The target was a permease from Streptomycetaceae, possibly a single domain of it.

Target sequence: MTAYAVPRTVPLMTSPHGDSPPHEPADVVVRCRDNPSVGVRFRDRFRDDQDSARYTVEAWAPGLTARVDEVVAWFTDPDLAPFLESLAADYRGWRGERRWRTDNRDLAVSAVFRSGGHVGLTWTLRPWRNAAGGWGASVTTWLEAGEQMSALAAGIRHFLTASPGCRG

Starting binder sequence: ELKELTSEEIENYVDEEELEEIEEKAEKELKKIKNKKNPYKKVTVWVKFKGKIFAIKFISSKEGIKLMRYGILQ

Here is the predicted structure of the unmutated complex.
């Protein structure tokens, strides 16, 4: 149980001690097994309106830090969560590459399965189109199939859907 | 009637290059709308392509206005 998502509360380092809403979900941090200097963090989720929330994704690796703000998730269809849940369910493996992305492609993930029960998740961050001088960045986090993938999927589902309306 | 589409669903209608073309057309139309008063939190731009009418929804963010969702008129 080495590289998986662990929910945690976001530190309020820059805020004048105003309380966070009591239902704000903890961050989800994904670290590459065998290389903890590579990872991804989901944080700063807030409700956009009745049907959606927005969140921040950060990625890091030696020589790289990247951030995309206000990635949109829908409360009734938080489609990153079902994607990760399907990967976790396939703990025996799959062939080729499985992909998911947001509509505007500001966040994407690609998943491969390697022998020995290793899942490679390549996270791509790309702020929606900047007509000049745009950027994109990718990092790969390796996890163990089975419980680590299940924990990530559950952490992301909680992060995306843990709001006052998520009781049933 | 307008049906909202996920990124997977819109790929049933167009390939990636075609989708980028639709998005570029929508952005050009969006610029015309942004020059008016109150160009604001959510804007839908309609794009005709291959005999279908797509809806491209944009939303304001701290990074500016950005694509949020696809749809199709059925």
């Amino acid at each position: 149980m080495t590289a998986y998502a662990v929910p945690r509360t976001v530190p309020l380092m820059t805020s004048p001690h105003g309380d966070s809403p009591p239902h704000e979900p903890a961050d989800v941090v994904v670290r590459c097994r065998d290389n903890p200097s590579v990872g991804v963090r989901f944080r700063d989720r807030f409700r956009d309106d009745q049907d959606s929330a927005r969140y921040t994704v950060e990625a890091w690796a030696p020589g790289l830090t990247a951030r995309v703000d206000e990635v949109v998730a829908w409360f009734t269809d938080p489609d990153l969560a079902p994607f990760l849940e399907s990967l976790a369910a396939d703990y025996r493996g799959w062939r080729g590459e499985r992909r998911w992305r947001t509509d505007n492609r500001d966040l994407a993930v690609s998943a491969v399965f390697r022998s020995g029960g290793h899942v490679g998740l390549t996270w791509t961050l790309r702020p929606w189109r900047n007509a000049a001088g745009g950027w994109g960045a990718s990092v790969t986090t390796w996890l163990e199939a089975g419980e680590q993938m299940s924990a990530l999927a559950a952490g992301i589902r909680h992060f995306l859907t843990a709001s006052p309306g998520c009781r049933g | 009637e307008l049906k909202e589409l996920t990124s997977e669903e819109i790929e049933n209608y167009v390939d990636e290059e075609e989708l980028e073309e639709i998005e570029e057309k929508a952005e050009k139309e969006l610029k015309k709308i942004k020059n008016k008063k109150n160009p604001y939190k959510k804007v839908t731009v309609w794009v005709k392509f291959k005999g279908k009418i797509f809806a491209i929804k944009f939303i304001s963010s701290k990074e500016g206005i950005k694509l949020m969702r696809y749809g199709i008129l059925q």

Every judgement about binding here, like every structure, came from computation and not from laboratory measurement.

The first mutant carried valine in place of Ile65, on the binder's fourth strand. Its predicted affinity was essentially unchanged, so the starting design remained the working design. Ile65 had made only slight contact with the target's Trp128. Val65 instead formed a backbone hydrogen bond with the target's Asn130, while the binder's Phe58 lost its packing against Trp128. Valine is only a little smaller than isoleucine and just as greasy, which probably explains the small effect.

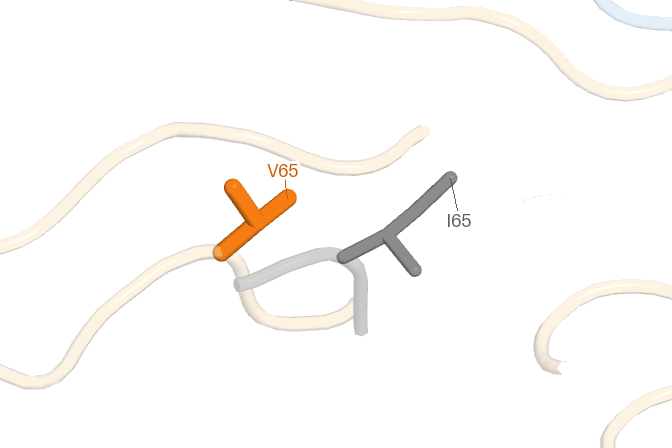
Valine in place of Ile65, with the old side chain in gray and the new one in orange; target residues would be blue, but none is close enough to be drawn. In every panel, a dashed line is a polar contact in that particular model; the text follows the consensus of the predictions, so the two can differ.

The next substitution was leucine in place of Glu27, on the binder's second helix. In silico it performed about as well as the working design, which stayed as it was. Glu27 had packed on the target's Trp128 and formed a salt bridge with the target's Arg129. Leu27 gave up the salt bridge but kept the packing. The likely reading is that greasy contact with the tryptophan made up for the lost charge pairing.

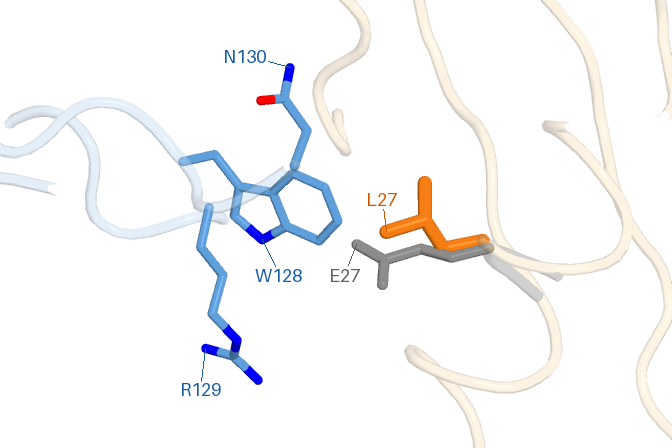
Leucine in place of Glu27, with the old binder laid onto the new pose, near the target's Trp128, Arg129 and Asn130.

Tyrosine then replaced Lys66, on the fourth strand. The modelled interaction became weaker, and the substitution was dropped. Lys66 had done three jobs: its side chain hydrogen-bonded to the backbone of the target's Glu70, formed a salt bridge with the target's Asp106 and packed on Trp128. The model gave no trustworthy placement for Tyr66, so its new contacts could not be read. Tyrosine is aromatic but carries no positive charge, so losing the pairing with Asp106 probably hurt.

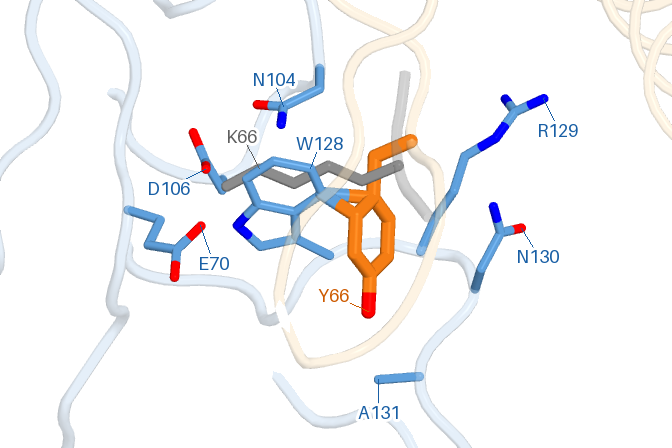
Tyrosine in place of Lys66, near target residues including Glu70, Asp106 and Trp128.

On the third strand, asparagine took the place of Ser60. This mutant was predicted to bind about as well as the working design, which was kept. Ser60 had used its backbone to hydrogen-bond with the target's Arg54, and Asn60 did the same. Elsewhere, the binder's Glu27 gained a hydrogen bond to Trp128 while Phe58 lost its packing there. A contact made by the backbone depends little on the side chain, which may be why the change was tolerated.

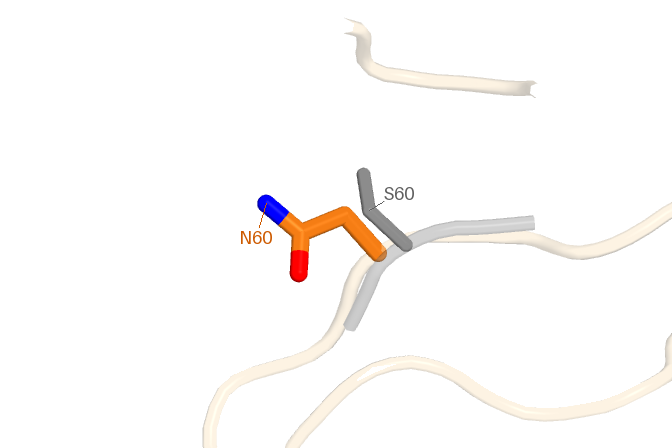
Asparagine in place of Ser60, with no target residue close enough to be drawn.

Three substitutions came together next: glutamine in place of Ser7 on the first helix, asparagine in place of Lys42 on the second strand, and glutamine in place of Lys62 in a loop. The mutant underperformed the working design by a wide margin in silico and was set aside. Ser7 had met the target's Asp103 through packing and a backbone hydrogen bond, Lys42 had formed a salt bridge with Asp49, and Lys62 had packed on Asp69, close to the like-charged Arg67. The new pose was too uncertain to read. Removing two positive charges from an acidic neighborhood may have contributed, but no single change could be blamed.

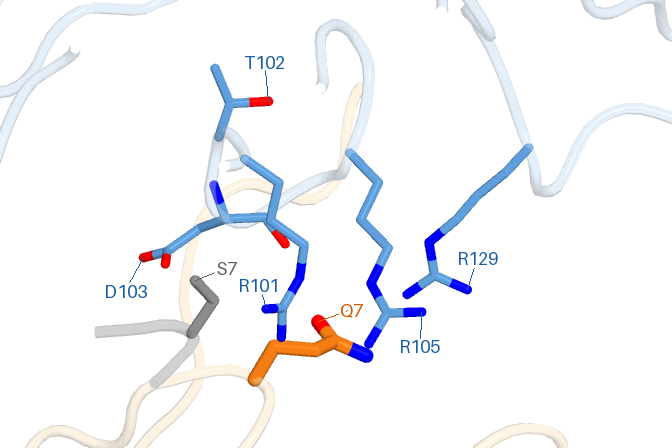
Glutamine in place of Ser7, near target residues including Arg101, Asp103 and Arg105.

Another triple mutant put glutamine in place of Leu19 and tryptophan in place of Glu23, both on the second helix, and glutamine in place of Lys66 on the fourth strand. Predicted affinity fell sharply, and none of the three was carried forward. Leu19 had made only light contact with the target's Arg105, whereas Glu23 had formed a salt bridge with it. Lys66 had held Glu70, Asp106 and Trp128. The mutant's own contacts could not be trusted. Both charged residues had been replaced by uncharged ones, a plausible cause of the drop, though their shares could not be separated.

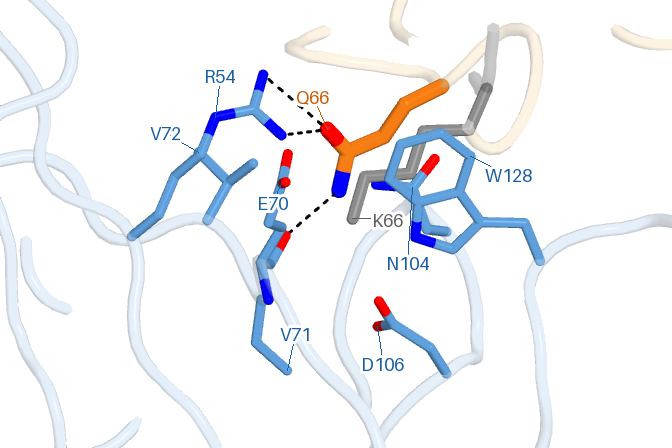
Glutamine in place of Lys66, near target residues including Glu70, Asp106 and Trp128.

The following mutant combined lysine in place of Glu16, isoleucine in place of Leu19, and lysine in place of Glu63. The first two sit on the second helix, the third in a loop. The combination was expected to hurt binding, so the working design did not change. Glu16 had no steady contact with the target, Leu19 touched Arg105 only lightly, and Glu63 sat near the like-charged Asp69. On charge alone, Lys63 should have suited Asp69 better. The uncertain pose did not show why the mutant fared worse, or which substitution was responsible.

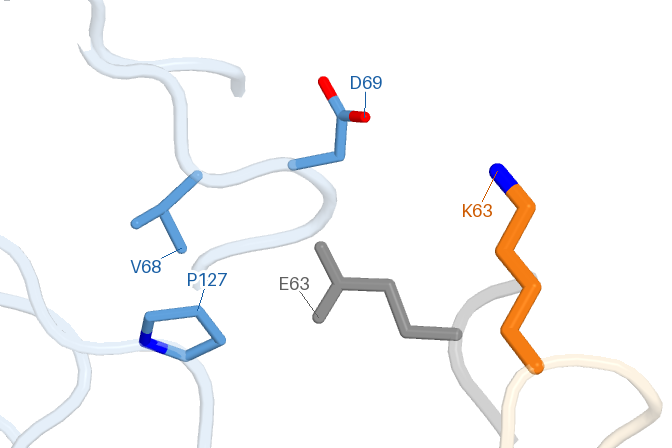
Lysine in place of Glu63, with the mutant laid onto the earlier design's pose, near the target's Val68, Asp69 and Pro127.

Valine was next placed at Glu11, on the first helix. The modelled interaction was about as strong as before, and the working design was retained. Glu11 had only grazed the target's Arg101; Val11 made no steady contact, and the whole pose shifted somewhat. With so little contact to lose, a small effect was unsurprising, even though valine cannot pair with arginine's charge.

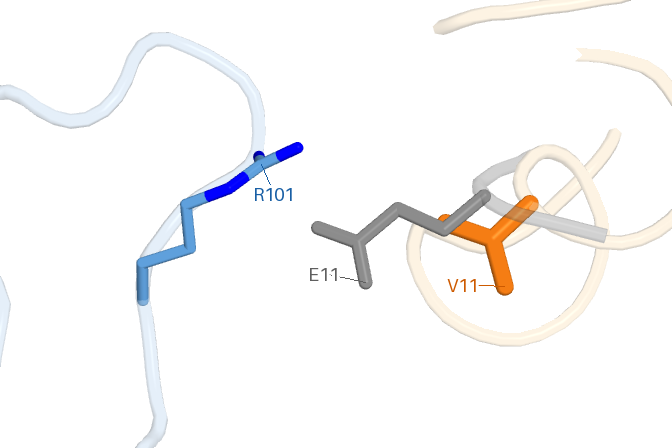
Valine in place of Glu11, near the target's Arg101.

Position 63 was then tested by itself, with isoleucine in place of Glu63. The mutant underperformed in silico and was not kept. The substitution removed a negative charge from beside the target's Asp69, yet that relief evidently did not pay. An oily side chain probably suited this polar spot poorly, but the pose was too uncertain to confirm it.

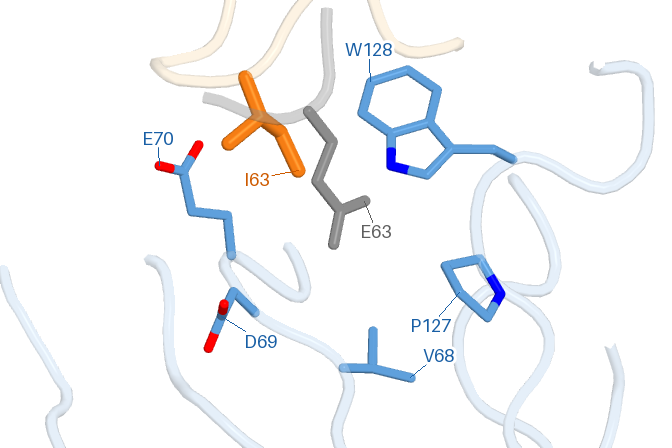
Isoleucine in place of Glu63, near target residues including Asp69, Glu70 and Trp128.

Lysine in place of Arg69, on the fourth strand, came next. It made the modelled interaction much stronger and became part of the working design. Arg69 had packed on the target's Trp74. Lys69 kept that packing and added salt bridges with the target's Asp77 and Asp103. The pose also shifted: the binder's Glu4 now hydrogen-bonded to and packed on Trp74, Thr6 packed on Pro78, and Phe58 let go of Trp128. Both side chains are positively charged, so the advantage probably lay in lysine's slimmer shape, which may have reached the two aspartates more easily.

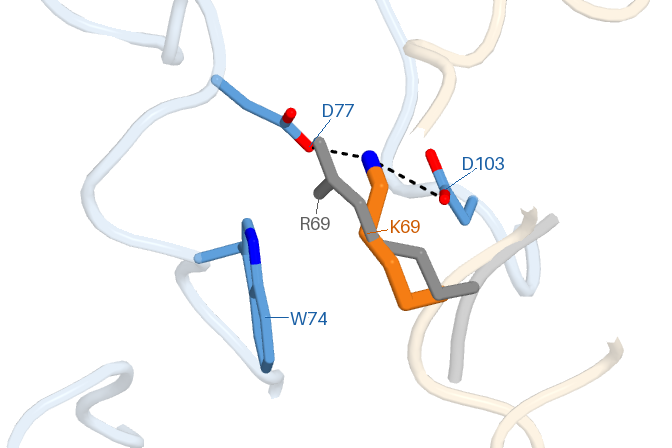
Lysine in place of Arg69, near the target's Trp74, Asp77 and Asp103.

With Lys69 in place, lysine was substituted for Ile59 on the third strand. Predicted affinity decreased, and Ile59 stayed. It had packed on the target's Arg54. Lys59 gained salt bridges with Asp48 and Asp49 but brought its positive charge close to that of Arg54. Met68 gained a backbone hydrogen bond to Trp74, while the Glu4 and Thr6 contacts were lost. Repulsion from Arg54, together with those losses, probably outweighed the new pairings.

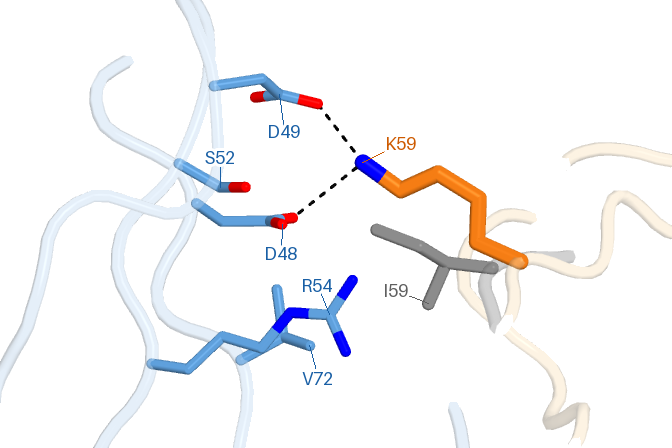
Lysine in place of Ile59, near target residues including Asp48, Asp49 and Arg54.

A further mutant carried lysine in place of Pro39 and asparagine in place of Glu63, both in loops, along with isoleucine in place of Leu67 on the fourth strand. It was predicted to bind far worse, and the working design stood. Position 39 made no steady contact before or after. Asn63 only brushed the target's Asp69 and Asn130. Ile67 kept the backbone hydrogen bond to Asn104 and the packing on Asn104 and Trp128, but not the packing on Asp103. The Glu4 and Thr6 contacts disappeared too. These losses fit the drop without showing which substitution caused it.

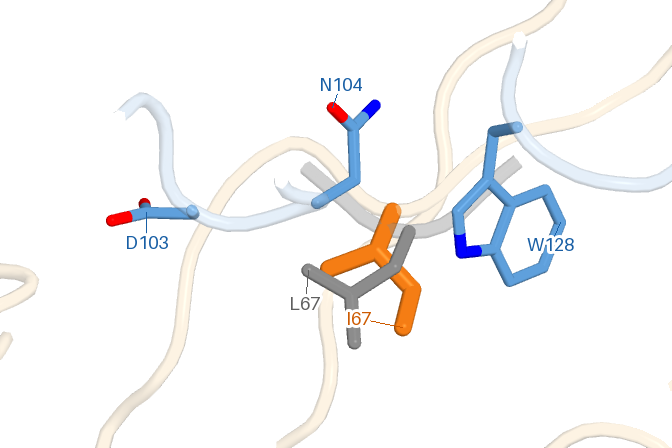
Isoleucine in place of Leu67, near the target's Asp103, Asn104 and Trp128.

Alanine in place of Glu63, isoleucine in place of Leu67 and arginine in place of Lys69 were then tried together. The mutant fell far behind the working design in silico, and all three were discarded. The last of them restored the original arginine at a position where lysine had paired with Asp77 and Asp103. Giving up that arrangement probably cost something, but the pose was unreliable and the other two changes may have contributed.

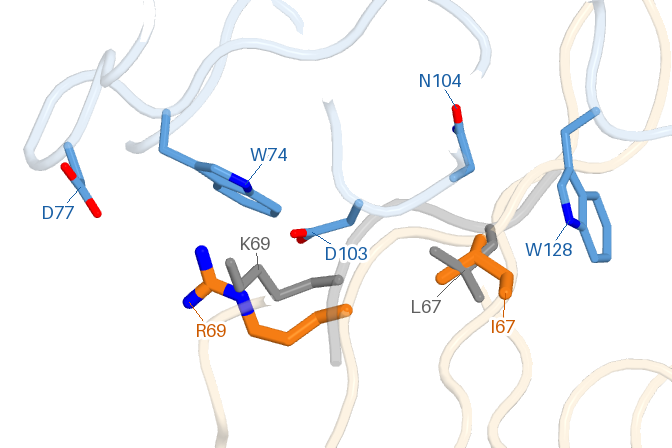
Isoleucine in place of Leu67 and arginine in place of Lys69, near target residues including Trp74, Asp77 and Asp103.

Arginine in place of Glu63 returned to the loop position alone. The substitution was expected to hurt, and Glu63 remained. Arg63 did form a salt bridge with the target's Asp69, replacing two like charges with an attractive pair. However, Glu4 lost its packing on Trp74, and Met68 lost its packing on Val72. The new pairing apparently did not repay those losses.

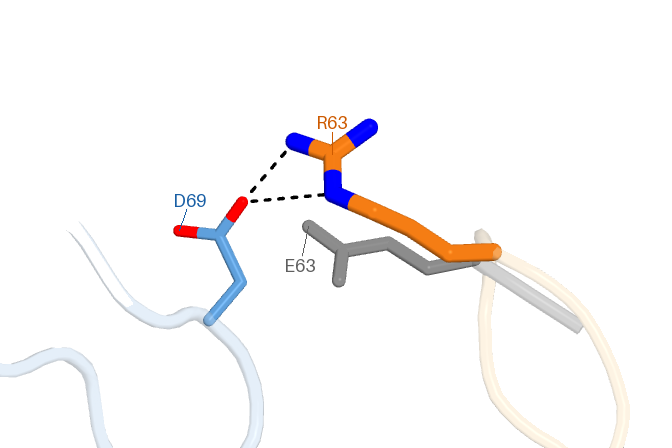
Arginine in place of Glu63, with the old binder laid onto the new pose, near the target's Asp69.

The next mutant had tyrosine in place of Phe58, on the third strand. The modelled interaction became much weaker, so phenylalanine was kept. In the working design, Phe58 had no steady contact with the target, and Tyr58 could not be placed with confidence. Tyrosine differs only by a polar hydroxyl group, which may have been unwelcome there, but the contacts did not explain so large a drop.

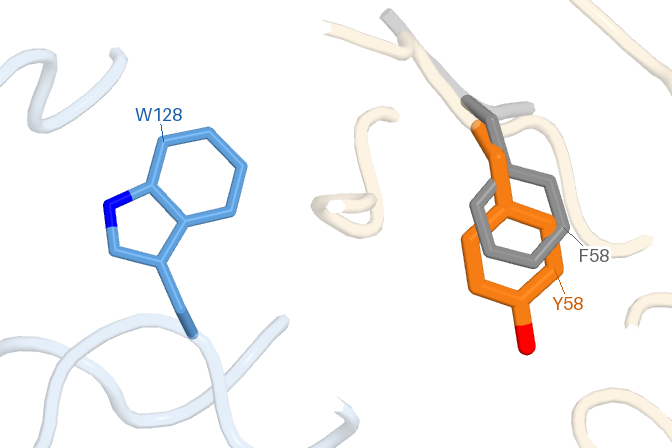
Tyrosine in place of Phe58, near the target's Trp128.

Alanine in place of Met68, on the fourth strand, followed. It outperformed the working design in silico and was carried forward. Met68 had packed on the target's Val72 and Trp74. Ala68 gave up Val72 but still packed on Trp74, and its backbone gained a hydrogen bond there. The gain came despite Glu4 losing its contacts with Trp74 and Lys66 its packing on Glu70. A smaller side chain may have let the strand sit closer to the tryptophan.

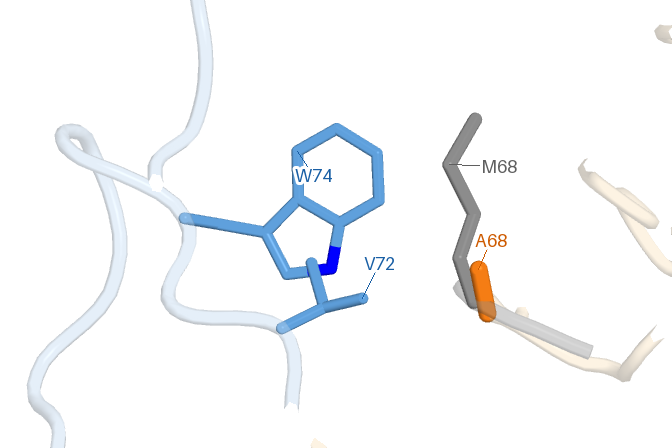
Alanine in place of Met68, near the target's Val72 and Trp74.

Leucine in place of Ser7 on the first helix, aspartate in place of Glu20 on the second, and asparagine in place of Glu63 in the loop were introduced together. Predicted affinity increased, and all three entered the working design. Ser7 had packed on the target's Arg101 and hydrogen-bonded to its backbone. Leu7 packed on Arg101, Asp103 and Arg105, and its backbone hydrogen-bonded with Asp103. Asn63 replaced a like charge near Asp69 with a hydrogen bond. Position 20 had no steady contact either way. The pose shifted, Tyr70 gained a hydrogen bond to Arg105, and Leu67 lost its packing on Asp103. Leucine's larger greasy surface probably helped, but the three effects were never separated.

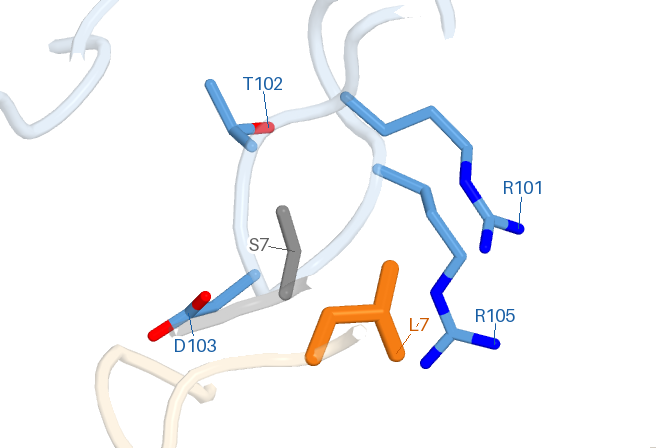
Leucine in place of Ser7, near the target's Arg101, Thr102, Asp103 and Arg105.

Arginine in place of Lys57, on the third strand, was predicted to make no real difference, and lysine stayed. Both side chains packed on the target's Trp74. They share a positive charge and a long reach, which probably made them interchangeable here.

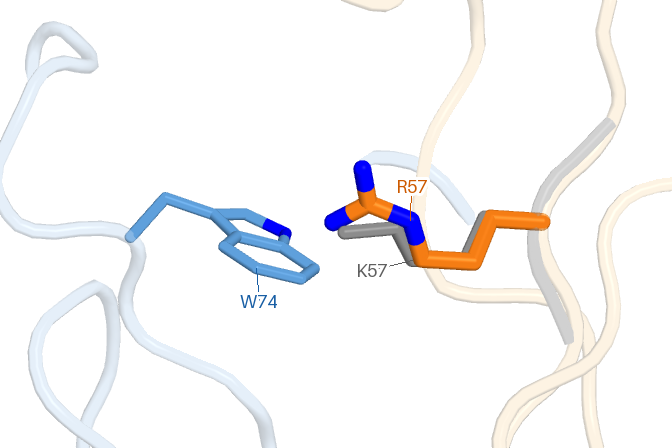
Arginine in place of Lys57, with the old binder laid onto the new pose, near the target's Trp74.

The best design was therefore the one carrying Leu7, Asp20, Asn63, Ala68 and Lys69, predicted to bind far better than the starting design.

Final binder sequence: ELKELTLEEIENYVDEEELDEIEEKAEKELKKIKNKKNPYKKVTVWVKFKGKIFAIKFISSKNGIKLAKYGILQ

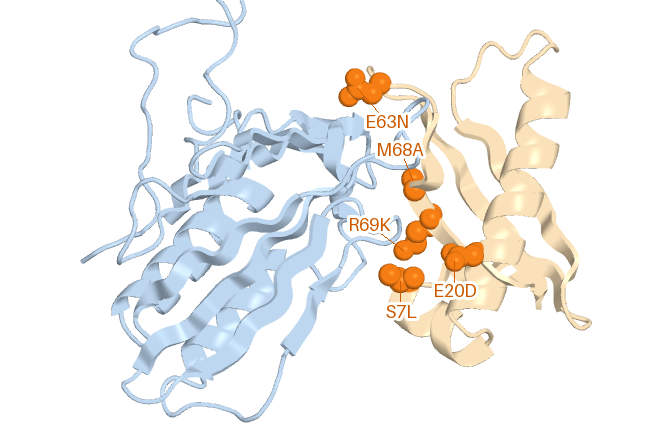
The whole final complex, with the target in pale blue, the binder in pale orange and the side chains that differ from the start as orange spheres.

Taken together, the predictions favored a binder whose fourth strand meets the target with a small residue at 68 and lysines at 66 and 69. Lysine at 69 had the clearest support: it packed on Trp74 while pairing with Asp77 and Asp103, and arginine was a poorer substitute. Lysine at 66 served Glu70, Asp106 and Trp128, and neither tyrosine alone nor glutamine in company replaced it. Leucine at 67 looked worth keeping, since isoleucine appeared only in mutants that did far worse, though never alone.

On the third strand, the predictions favored a greasy residue at 59, beside Arg54, and phenylalanine at 58, for reasons the contacts left open. Position 57 accepted either long, positively charged side chain. On the helices, leucine at 7 looked promising against Arg101, Asp103 and Arg105, and glutamate at 23 paired with the target's arginines, but both were tested only alongside other changes. Position 27 tolerated glutamate or leucine, as both could pack on Trp128.

Position 63 called for the most caution. Isoleucine and arginine each did worse there alone, so neither greasiness nor an opposite charge was enough. Asparagine appeared in one poor combination and one good one, making it a reasonable but unproven choice. The main things to avoid were giving up the lysines that face the target's acidic residues, placing positive charge beside Arg54, and assuming that a new salt bridge would outweigh contacts lost elsewhere.